The target was serine acetyltransferase from Bacillota.

Target sequence: MGCCDFIKADLYRYCGNTRIKDFIKQYLTAEGFRFSVWLRICCFAKKKIYTKYTIFPVALVFFKHYKYKYGYDISYNADIGPGLLIFHISNIVLAPKKVGKNMTISQGCTVGMVIKDGIKEFPIIGDNVYMAPGSKIIGGITVGNNVAVGTNCVLNKSVADDAVVVGIPGRVISYKGAKEYVNNSI

Starting nanobody, numbered sequentially along the chain: QVQLQESGGGLVQAGGSLRLSCTVSGRTFTVGILGWFRQAAGKGREFVAAMIWLHGDTYHTDSVKGRFTISKDSAKNTMYLQMNSLKPEDTAVYYCAHRLRSSMPFTPETFDNWGQGTQVTVSS

Folding the sequences together gives this model.
């Protein structure tokens, strides 16, 4: 998948469509989508020598601007699948080892590492994961596909596909999945 | 628990190819890492290759890099090890294994569940 394919997939998550008028509308009205556009441009432009010294420096300025303006601590080097949806601004840390497609994340969420015996361990996250406001996924754990992490939940243990996790520490309360929370999935 | 069953071992001449299969069952096998280890006669188990099931990312020990390919068939709950350009030094019992921990290193003591093993013999 190329840069355009990722941006179209992200756009689809916001509005269920990928027409040019939909791109313009969402870019002008949705902070999360606007940020993800520059996130994707930086990620791809850095990979090729020709774009690395031309497009990438310009894109990096816009990326850093929106990163700081909206409070999205997400690296363009992070391995984040297509269809990223960010509901609200501010206080987001998304630093996985890898996250699959259709990631849905809201304000106050953290995906981050834990240091164990001097080694940084980052989460591996599957497809169609929903992180409710304030939820945390931390450490060298694996989160399966179609998992919903409840409001303010702190998930620090691996969970299987379709888990619904709540509480501090996170505990599985059902296996009904995240389908109701992950809309316009690809 | 996760259950693992290897198959596909046998006798092959040097330079030949073999494909090992590992059929996996259990609720948590799709979470974590599946790996291949091997044990030559009189030696300990050594890491060969591993795969993160969710995303299909793969890792190989240096001695098999470029010759062995790890893959999966999600519909059959099966992991494969395609072994090409086999050498007599590849002769061993091959085990598949599973663990929940996602971080390196891939050592035998970090894996929780093991198959019974399948013999691979490479003749010169």
């Amino acid at each position: 998948m190329g840069c355009c394919d990722f941006i179209k997939a992200d756009l689809y998550r916001y509005c269920g469509n990928t027409r040019i008028k939909d791109f313009i509308k969402q870019y002008l009205t949705a902070e999360g989508f606007r940020f993800s556009v520059w996130l994707r441009i930086c990620c791809f432009a850095k990979k090729k020598i020709y774009t690395k010294y031309t497009i990438f420096p310009v894109a990096l300025v816009f990326f850093k601007h929106y990163k700081y303006k909206y409070g999205y601590d997400i690296s363009y080097n992070a391995d984040i699948g297509p269809g990223l949806l960010i509901f609200h601004i501010s206080n987001i840390v998304l630093a996985p080892k890898k996250v699959g497609k259709n990631m849905t994340i809201s304000q106050g969420c953290t995906v981050g590492m834990v240091i164990k015996d001097g080694i940084k361990e980052f989460p591996i996250i599957g497809d169609n994961v929903y992180m409710a406001p304030g939820s945390k996924i931390i450490g060298g754990i694996t989160v399966g596909n179609n998992v919903a992490v409840g409001t303010n939940c702190v998930l620090n243990k691996s969970v299987a596909d379709d888990a619904v996790v709540v509480g501090i520490p996170g505990r599985v309360i059902s296996y009904k999945g995240a389908k109701e929370y992950v809309n316009n999935s690809i | 628990q996760v259950q693992l069953q290897e198959s596909g071992g046998g006798l092959v001449q040097a330079g030949g190819s073999l494909r090992l299969s590992c059929t996996v069952s259990g609720r948590t096998f799709t979470v974590g890492i599946l790996g291949w280890f091997r044990q030559a006669a009189g030696k300990g188990r050594e890491f060969v290759a591993a795969m993160i099931w969710l995303h299909g990312d793969t890792y190989h020990t240096d001695s098999v890099k470029g010759r062995f390919t790890i893959s999966k068939d999600s519909a059959k709950n099966t992991m494969y090890l395609q072994m090409n350009s086999l050498k007599p030094e590849d002769t061993a019992v091959y085990y598949c294994a599973h663990r929940l921990r996602s971080s390196m290193p891939f050592t035998p003591e970090t894996f929780d569940n093991w198959g019974q093993g399948t013999q691979v013999t490479v003749s010169s």

All structures and binding effects described here were computed rather than measured.

For this binder, glycine in place of Ser102 in CDR3 was predicted to hinder binding. Neither the starting design nor the mutant could be placed reliably on the target, so no contact could account for the difference. The starting design remained the parent, the best design so far and the basis for the next mutant.

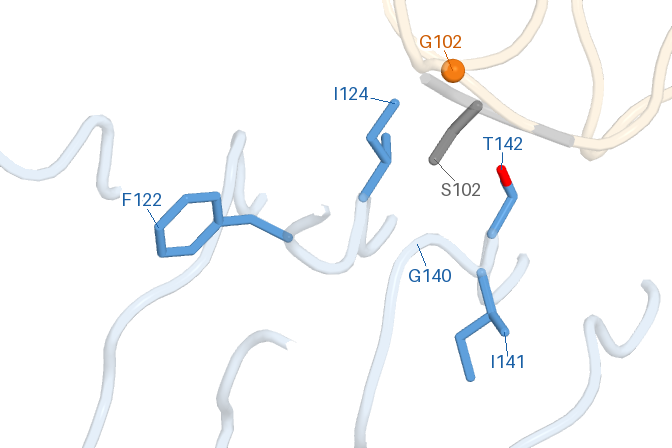
Glycine in place of Ser102 near target Phe122, Ile124 and Gly140, with the old side chain gray, the new one orange and target residues blue. In every panel, a dashed line is a polar contact in that particular model; some don't hold up in repeat predictions, and the text doesn't count them.

The prediction for lysine in place of Pro105, also in CDR3, was a large gain in binding. A defined binding mode emerged, although the lysine itself only grazed target Ile119. So light a contact hardly explained the gain; removing proline's constraint on the backbone may have let the loop adopt a more suitable shape. This mutant became the parent.

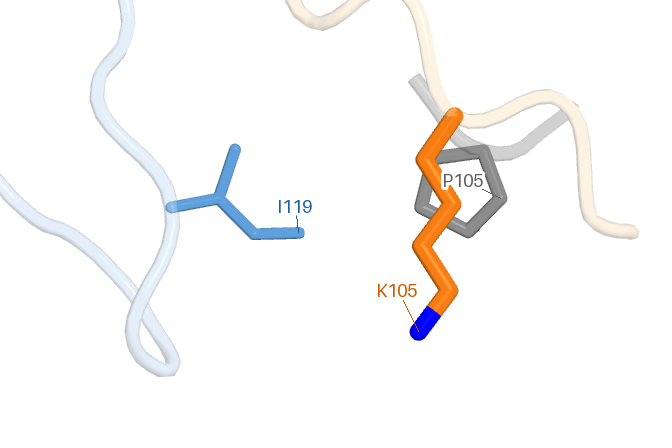
Lysine in place of Pro105, shown with target Ile119.

The mutant with tyrosine in place of Val31 in CDR1 was predicted to perform worse than the parent. Valine had rested against target Thr142 and Val159. Tyrosine kept both, reached Gly144, Ala160 and Asp161, and hydrogen-bonded to the side chain and backbone of Asp161. Binder Leu54 also met target Gly126. The added contacts did not explain the loss, and valine was retained.

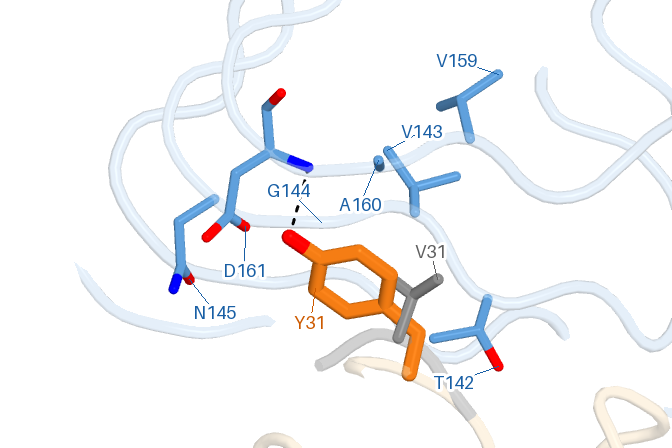
Tyrosine in place of Val31, with target Thr142, Val159, Ala160 and Asp161.

With aspartate in place of Gly32 in CDR1, the binder appeared in the model to fall far short of the parent. Glycine had only brushed target Thr142, and the mutant had no dependable binding mode. A carboxylate is costly to strip of water, so a charge at the margin of the interface may have been poorly accommodated. The mutation was dropped.

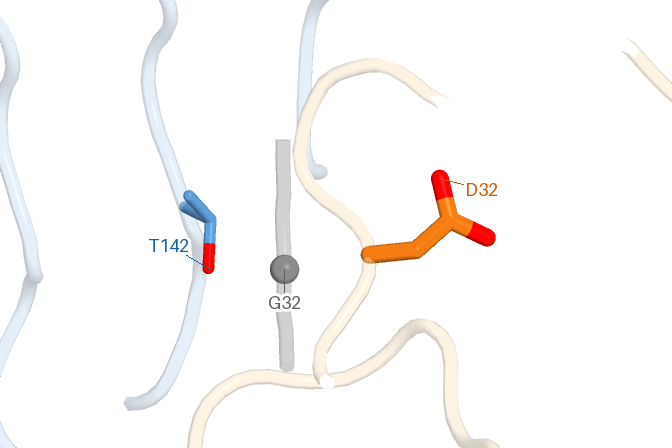
Aspartate in place of Gly32, shown with target Thr142.

Predicted affinity with phenylalanine in place of His55 in CDR2 turned out higher. Histidine had lain against target Lys98 and Gly126 and hydrogen-bonded to the backbone of Ile125. Phenylalanine gave up that bond but spread across Lys98, Val99, Gly100, Ile124, Ile125 and Gly126. Glycines leave the backbone exposed and lysine has a long aliphatic stem, so this patch plausibly suited a nonpolar ring better than a polar one. The mutant became the parent.

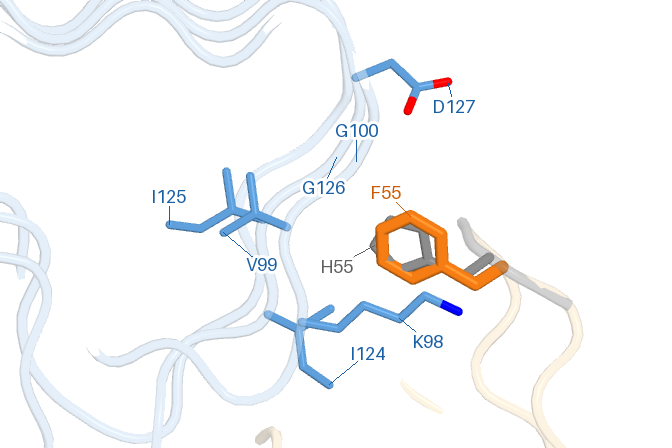
Phenylalanine in place of His55, with target Lys98, Gly100 and Ile124 to Gly126.

On this parent, tyrosine in place of Val31 was predicted to hinder binding. The ring kept valine's contacts with target Thr142, Val159 and Ala160 and added Ser158, while binder Asp57 came against target Lys98. In CDR3, however, Leu100 lost its packing against target Ser158, and Ser103 lost its hydrogen bond to target Glu121. The bulky ring may have fitted only by shifting the rest of the binder. Valine stayed.

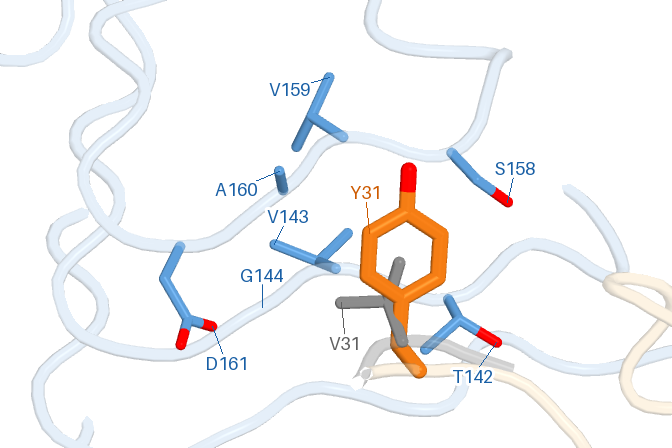
Tyrosine in place of Val31, with target Thr142, Ser158, Val159 and Ala160.

The computed result for leucine in place of Ser102 was a large loss. In the parent, serine lay against target Ile124 and Gly140, bonded through its hydroxyl to the backbone of Phe122, and shared a main-chain hydrogen bond with Gly140. The mutant could not be positioned with any certainty. Leucine has no hydroxyl and was probably too large for a site so close to the target's backbone. Serine was kept.

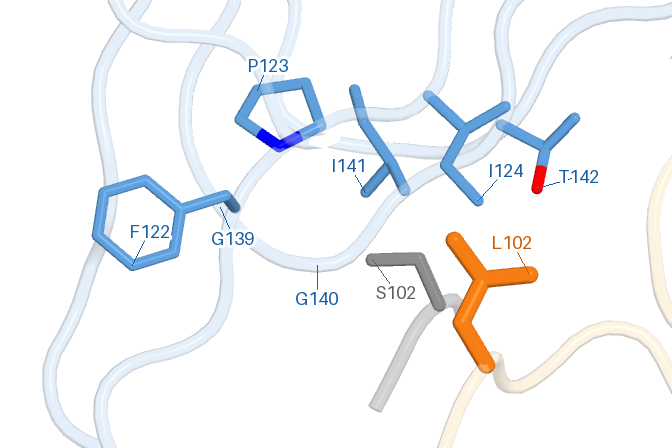
Leucine in place of Ser102, with target Phe122, Ile124 and Gly140.

A mutant combining serine in place of Thr30, glutamine in place of Leu54 and glycine in place of Glu109 was predicted to perform better than the parent. In CDR1, residue 30 skimmed target Asp161 before and after. In CDR2, leucine's packing against target Gly144 gave way to a hydrogen bond from glutamine to the backbone of Val143. Residue 109, in CDR3, made no lasting contact in either form. Binder Asp57 gained packing against target Lys98, while Val31 and Phe55 lost touch with target Val159 and Val99, respectively. No single mutation could be credited, and all three passed into the new parent.

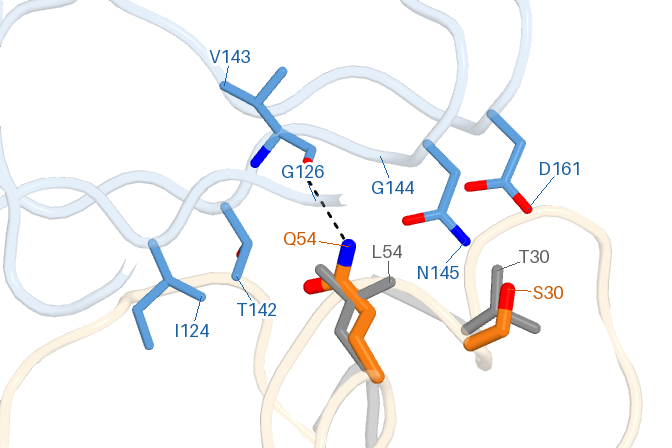
Glutamine in place of Leu54 and serine in place of Thr30, with target Val143, Gly144 and Asp161.

With glutamate in place of Asp57 in CDR2, the binder appeared to match the parent in predicted binding. Both acids formed a salt bridge with target Lys98 and lay near the like charge of Asp79. Glutamate lost the packing against Lys98, while binder Ser30 gained a hydrogen bond to target Asp161. The charge pairing seemed indifferent to one extra methylene, and aspartate was retained.

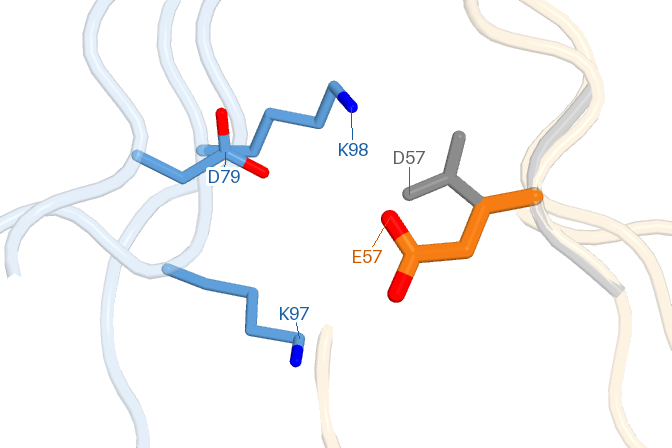
Glutamate in place of Asp57, with target Asp79 and Lys98.

Modelled affinity with valine in place of Ser102 turned out lower. The serine hydroxyl now bonded to the backbone of both target Phe122 and Ile141. Valine preserved the main-chain bond to Gly140 and touched Lys97, Ile124, Gly140 and Ile141, but could make neither side-chain bond. Binder Met104 also left target Lys97, though Phe55 regained Val99. Added nonpolar contact apparently did not repay the missing hydroxyl, and the parent stood.

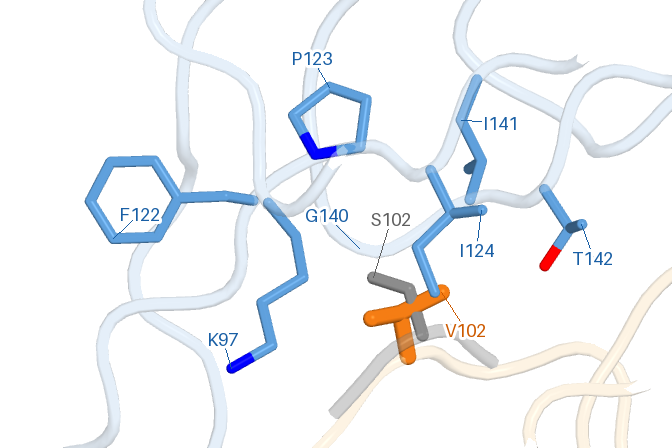
Valine in place of Ser102, with target Lys97, Phe122, Ile124, Gly140 and Ile141.

Valine in place of Phe55 was predicted to hinder binding severely. Of the ring's contacts, only target Lys98 and Gly126 survived; Gly100, Ile124 and Ile125 were lost. Binder Val31 slipped from target Thr142 to Val159, and Ser103 lost its bond to Glu121, although the backbone of binder Gln54 gained one to Asn145. A short side chain branched at its β-carbon seemed a poor fit for this broad patch. Phenylalanine stayed.

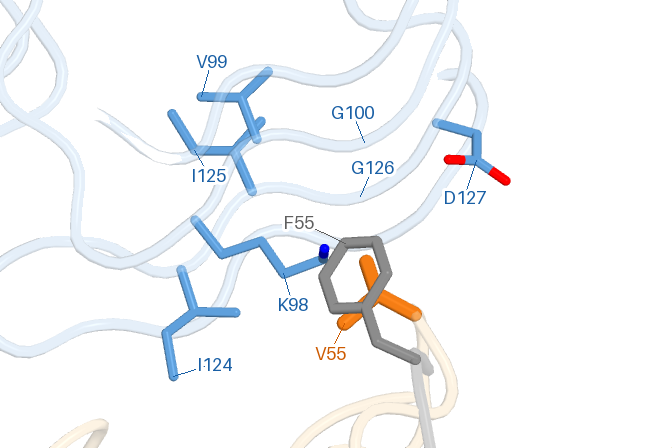
Valine in place of Phe55, with target Lys98, Gly100 and Ile124 to Gly126.

The prediction for leucine in place of Val31 was essentially no change in binding. Both side chains sat against target Thr142 and Ala160, while the mutant lost the packing of binder Phe55 on target Gly126 and of Asp57 on Lys98. The site evidently had room for a slightly larger aliphatic group but did not reward it. The parent was unchanged.

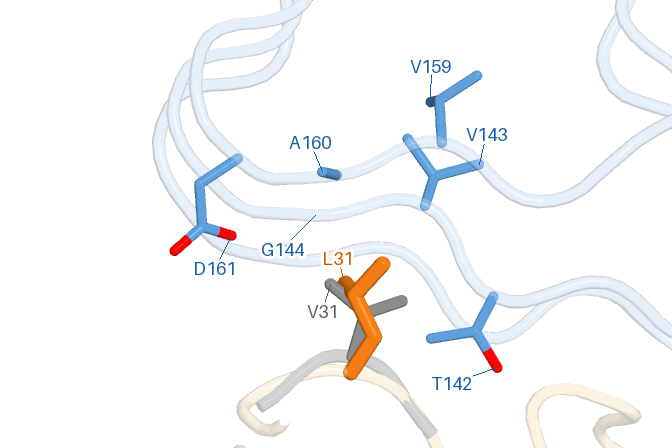
Leucine in place of Val31, with target Thr142 and Ala160.

The mutant with leucine in place of Phe55 was predicted to perform on a par with the parent. Like valine, leucine touched only target Lys98 and Gly126, and binder Ser103 again lost its bond to Glu121. Binder Ser30 gained a hydrogen bond to the backbone of target Asp161, and the backbone of Gln54 gained one to Asn145. The contacts at position 55 did not explain why leucine fared better than valine; branching farther from the backbone, as phenylalanine does, may have mattered. Phenylalanine was retained.

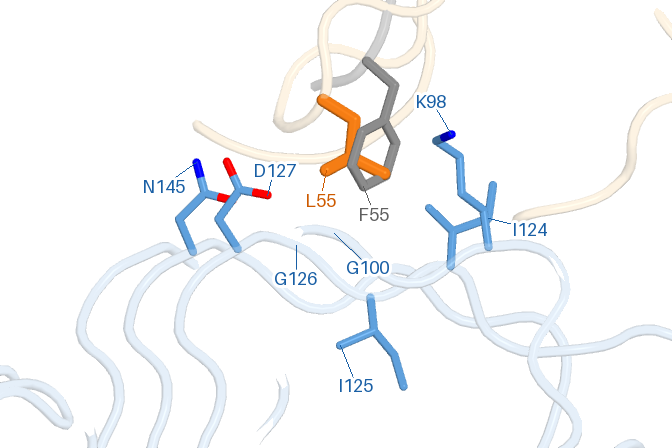
Leucine in place of Phe55, with target Lys98, Gly126 and Asn145.

With leucine in place of Ser102 in the current parent, the binder was predicted to underperform by a wide margin. This time a binding mode was defined. Leucine kept the main-chain bond to target Gly140 and lay against Lys97, Ile124 and Gly140, but the hydroxyl's bonds to Phe122 and Ile141 were gone. In CDR2, Phe55 lost target Gly126 and Asp57 lost its packing against Lys98. Since the smaller valine had cost less, bulk probably compounded the loss of the hydroxyl. Serine stayed.

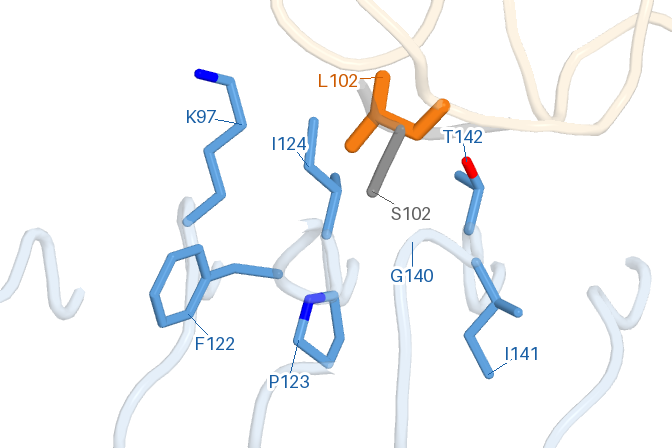
Leucine in place of Ser102, with target Lys97, Phe122, Ile124, Gly140 and Ile141.

Computed affinity with proline in place of Arg27, tyrosine in place of Phe55 and lysine in place of Ser102 turned out far lower. In the parent, Arg27 of CDR1 had touched target Tyr175, Phe55 had covered its patch, and Ser102 had bonded to the target's backbone. The mutant had no reliable placement. Lysine at 102 was a natural suspect, given the other results there, but the three effects could not be separated. None was carried forward.

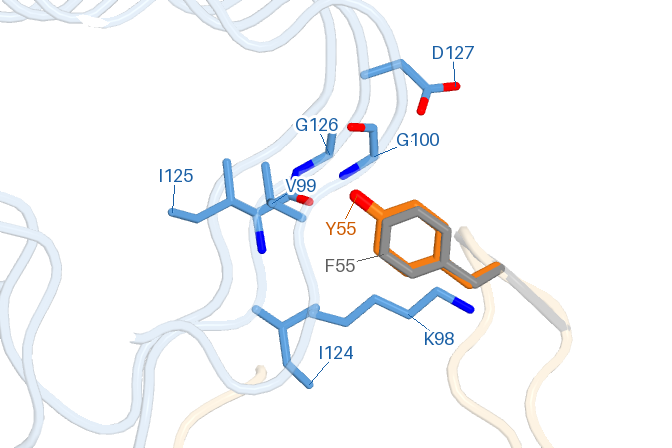
Tyrosine in place of Phe55, with the mutant laid onto the parent's pose beside target Lys98, Gly100 and Ile124 to Gly126.

Valine in place of Gly32 was predicted to help binding. Glycine had made glancing contact with target Thr142, whereas valine had no persistent partner on the target. Nearby, binder Phe29 settled against target Val159 and Ala160, and Ser30 hydrogen-bonded to Asp161, although Gln54 lost its bond to the backbone of Val143. The benefit was probably indirect, with valine steadying CDR1 without the charge that aspartate had brought. This mutant became the parent.

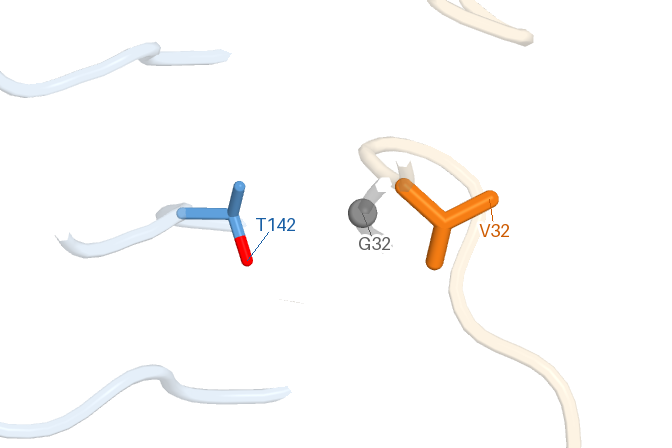
Valine in place of Gly32, shown with target Thr142.

The computed result for isoleucine in place of Phe55 was a large loss. Isoleucine touched only target Lys98, giving up Gly100, Ile124, Ile125 and Gly126, and binder Asp57 no longer packed against Lys98. Isoleucine matches leucine in size but shares valine's β-branch, which suggested that shape mattered here beyond hydrophobicity alone. The mutation was dropped.

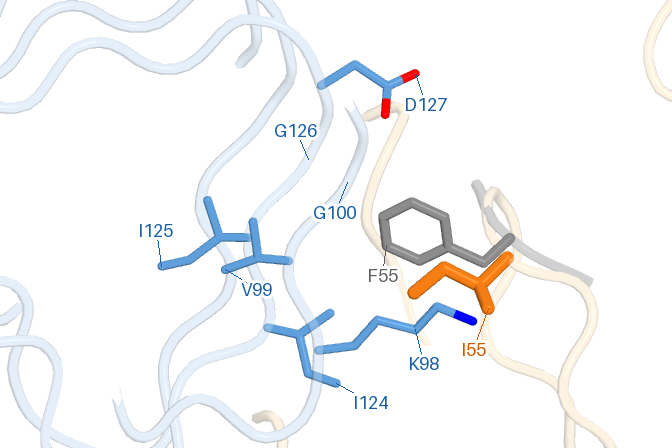
Isoleucine in place of Phe55, with target Lys98, Gly100 and Ile124 to Gly126.

The mutant with serine in place of Val31 was predicted to perform worse than the parent. Valine now nestled among target Ile124, Thr142, Val143 and Gly144, its backbone bonded to Thr142. Serine exchanged these contacts for hydrogen bonds to the backbone of Gly126 and Val143. Binder Phe29 reached target Ser158 and Ile33 reached Ile124, but Phe55 lost Gly126. The polar bonds apparently could not replace a snug nonpolar fit, and valine was kept.

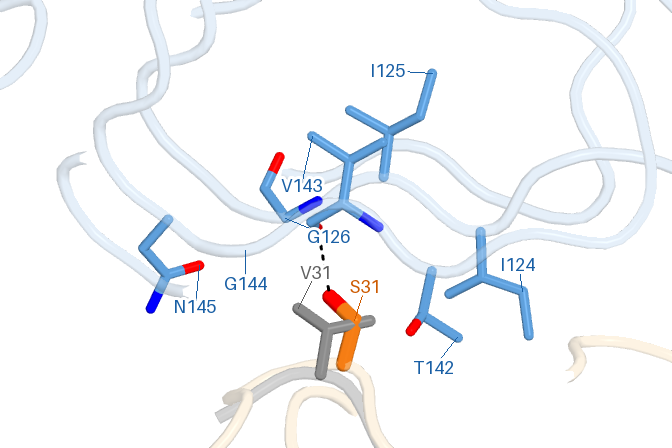
Serine in place of Val31, with target Ile124, Gly126 and Thr142 to Gly144.

The best design overall carried Ser30, Val32, Gln54, Phe55, Lys105 and Gly109. It was predicted to bind far better than the starting nanobody, and its modelled interface was well defined.

Final sequence: QVQLQESGGGLVQAGGSLRLSCTVSGRTFSVVILGWFRQAAGKGREFVAAMIWQFGDTYHTDSVKGRFTISKDSAKNTMYLQMNSLKPEDTAVYYCAHRLRSSMKFTPGTFDNWGQGTQVTVSS

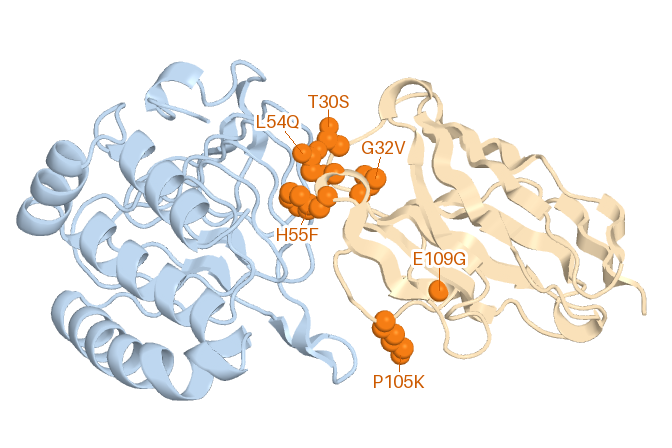
The final complex, with the target pale blue, the binder pale orange and side chains that differ from the start as orange spheres.

Taken together, the predictions favored a binder with three well-fitted side chains around target Ile124. Position 102 called for serine, small enough to approach Gly140 and able to hydrogen-bond to the backbone of Phe122 and Ile141. Position 55 favored phenylalanine over the patch formed by Lys98, Gly100 and Ile124 to Gly126, with leucine tolerated. Position 31 favored a modest aliphatic residue, valine or leucine, beside Thr142.

Other contacts supported these, though most were not probed individually. An acid of either length at binder position 57 paired with target Lys98. In CDR3, Leu100 bonded through its backbone to target Thr142, Arg101 formed salt bridges with Asp117 and Glu121, and Ser103 bonded to Glu121. Binder Phe29 lay against target Val159 and Ala160, Ser30 bonded to Asp161, and Gln54 bonded to Asp127 and Asn145. Lysine at 105 and valine at 32 were favored despite little or no direct contact, probably through loop shape.

The predictions counted against glycine or nonpolar replacements at 102, β-branched residues or histidine at 55, tyrosine or serine at 31, aspartate at 32 and proline at 105. They favored side chains whose shape and polarity matched the site over those that simply touched more of the target.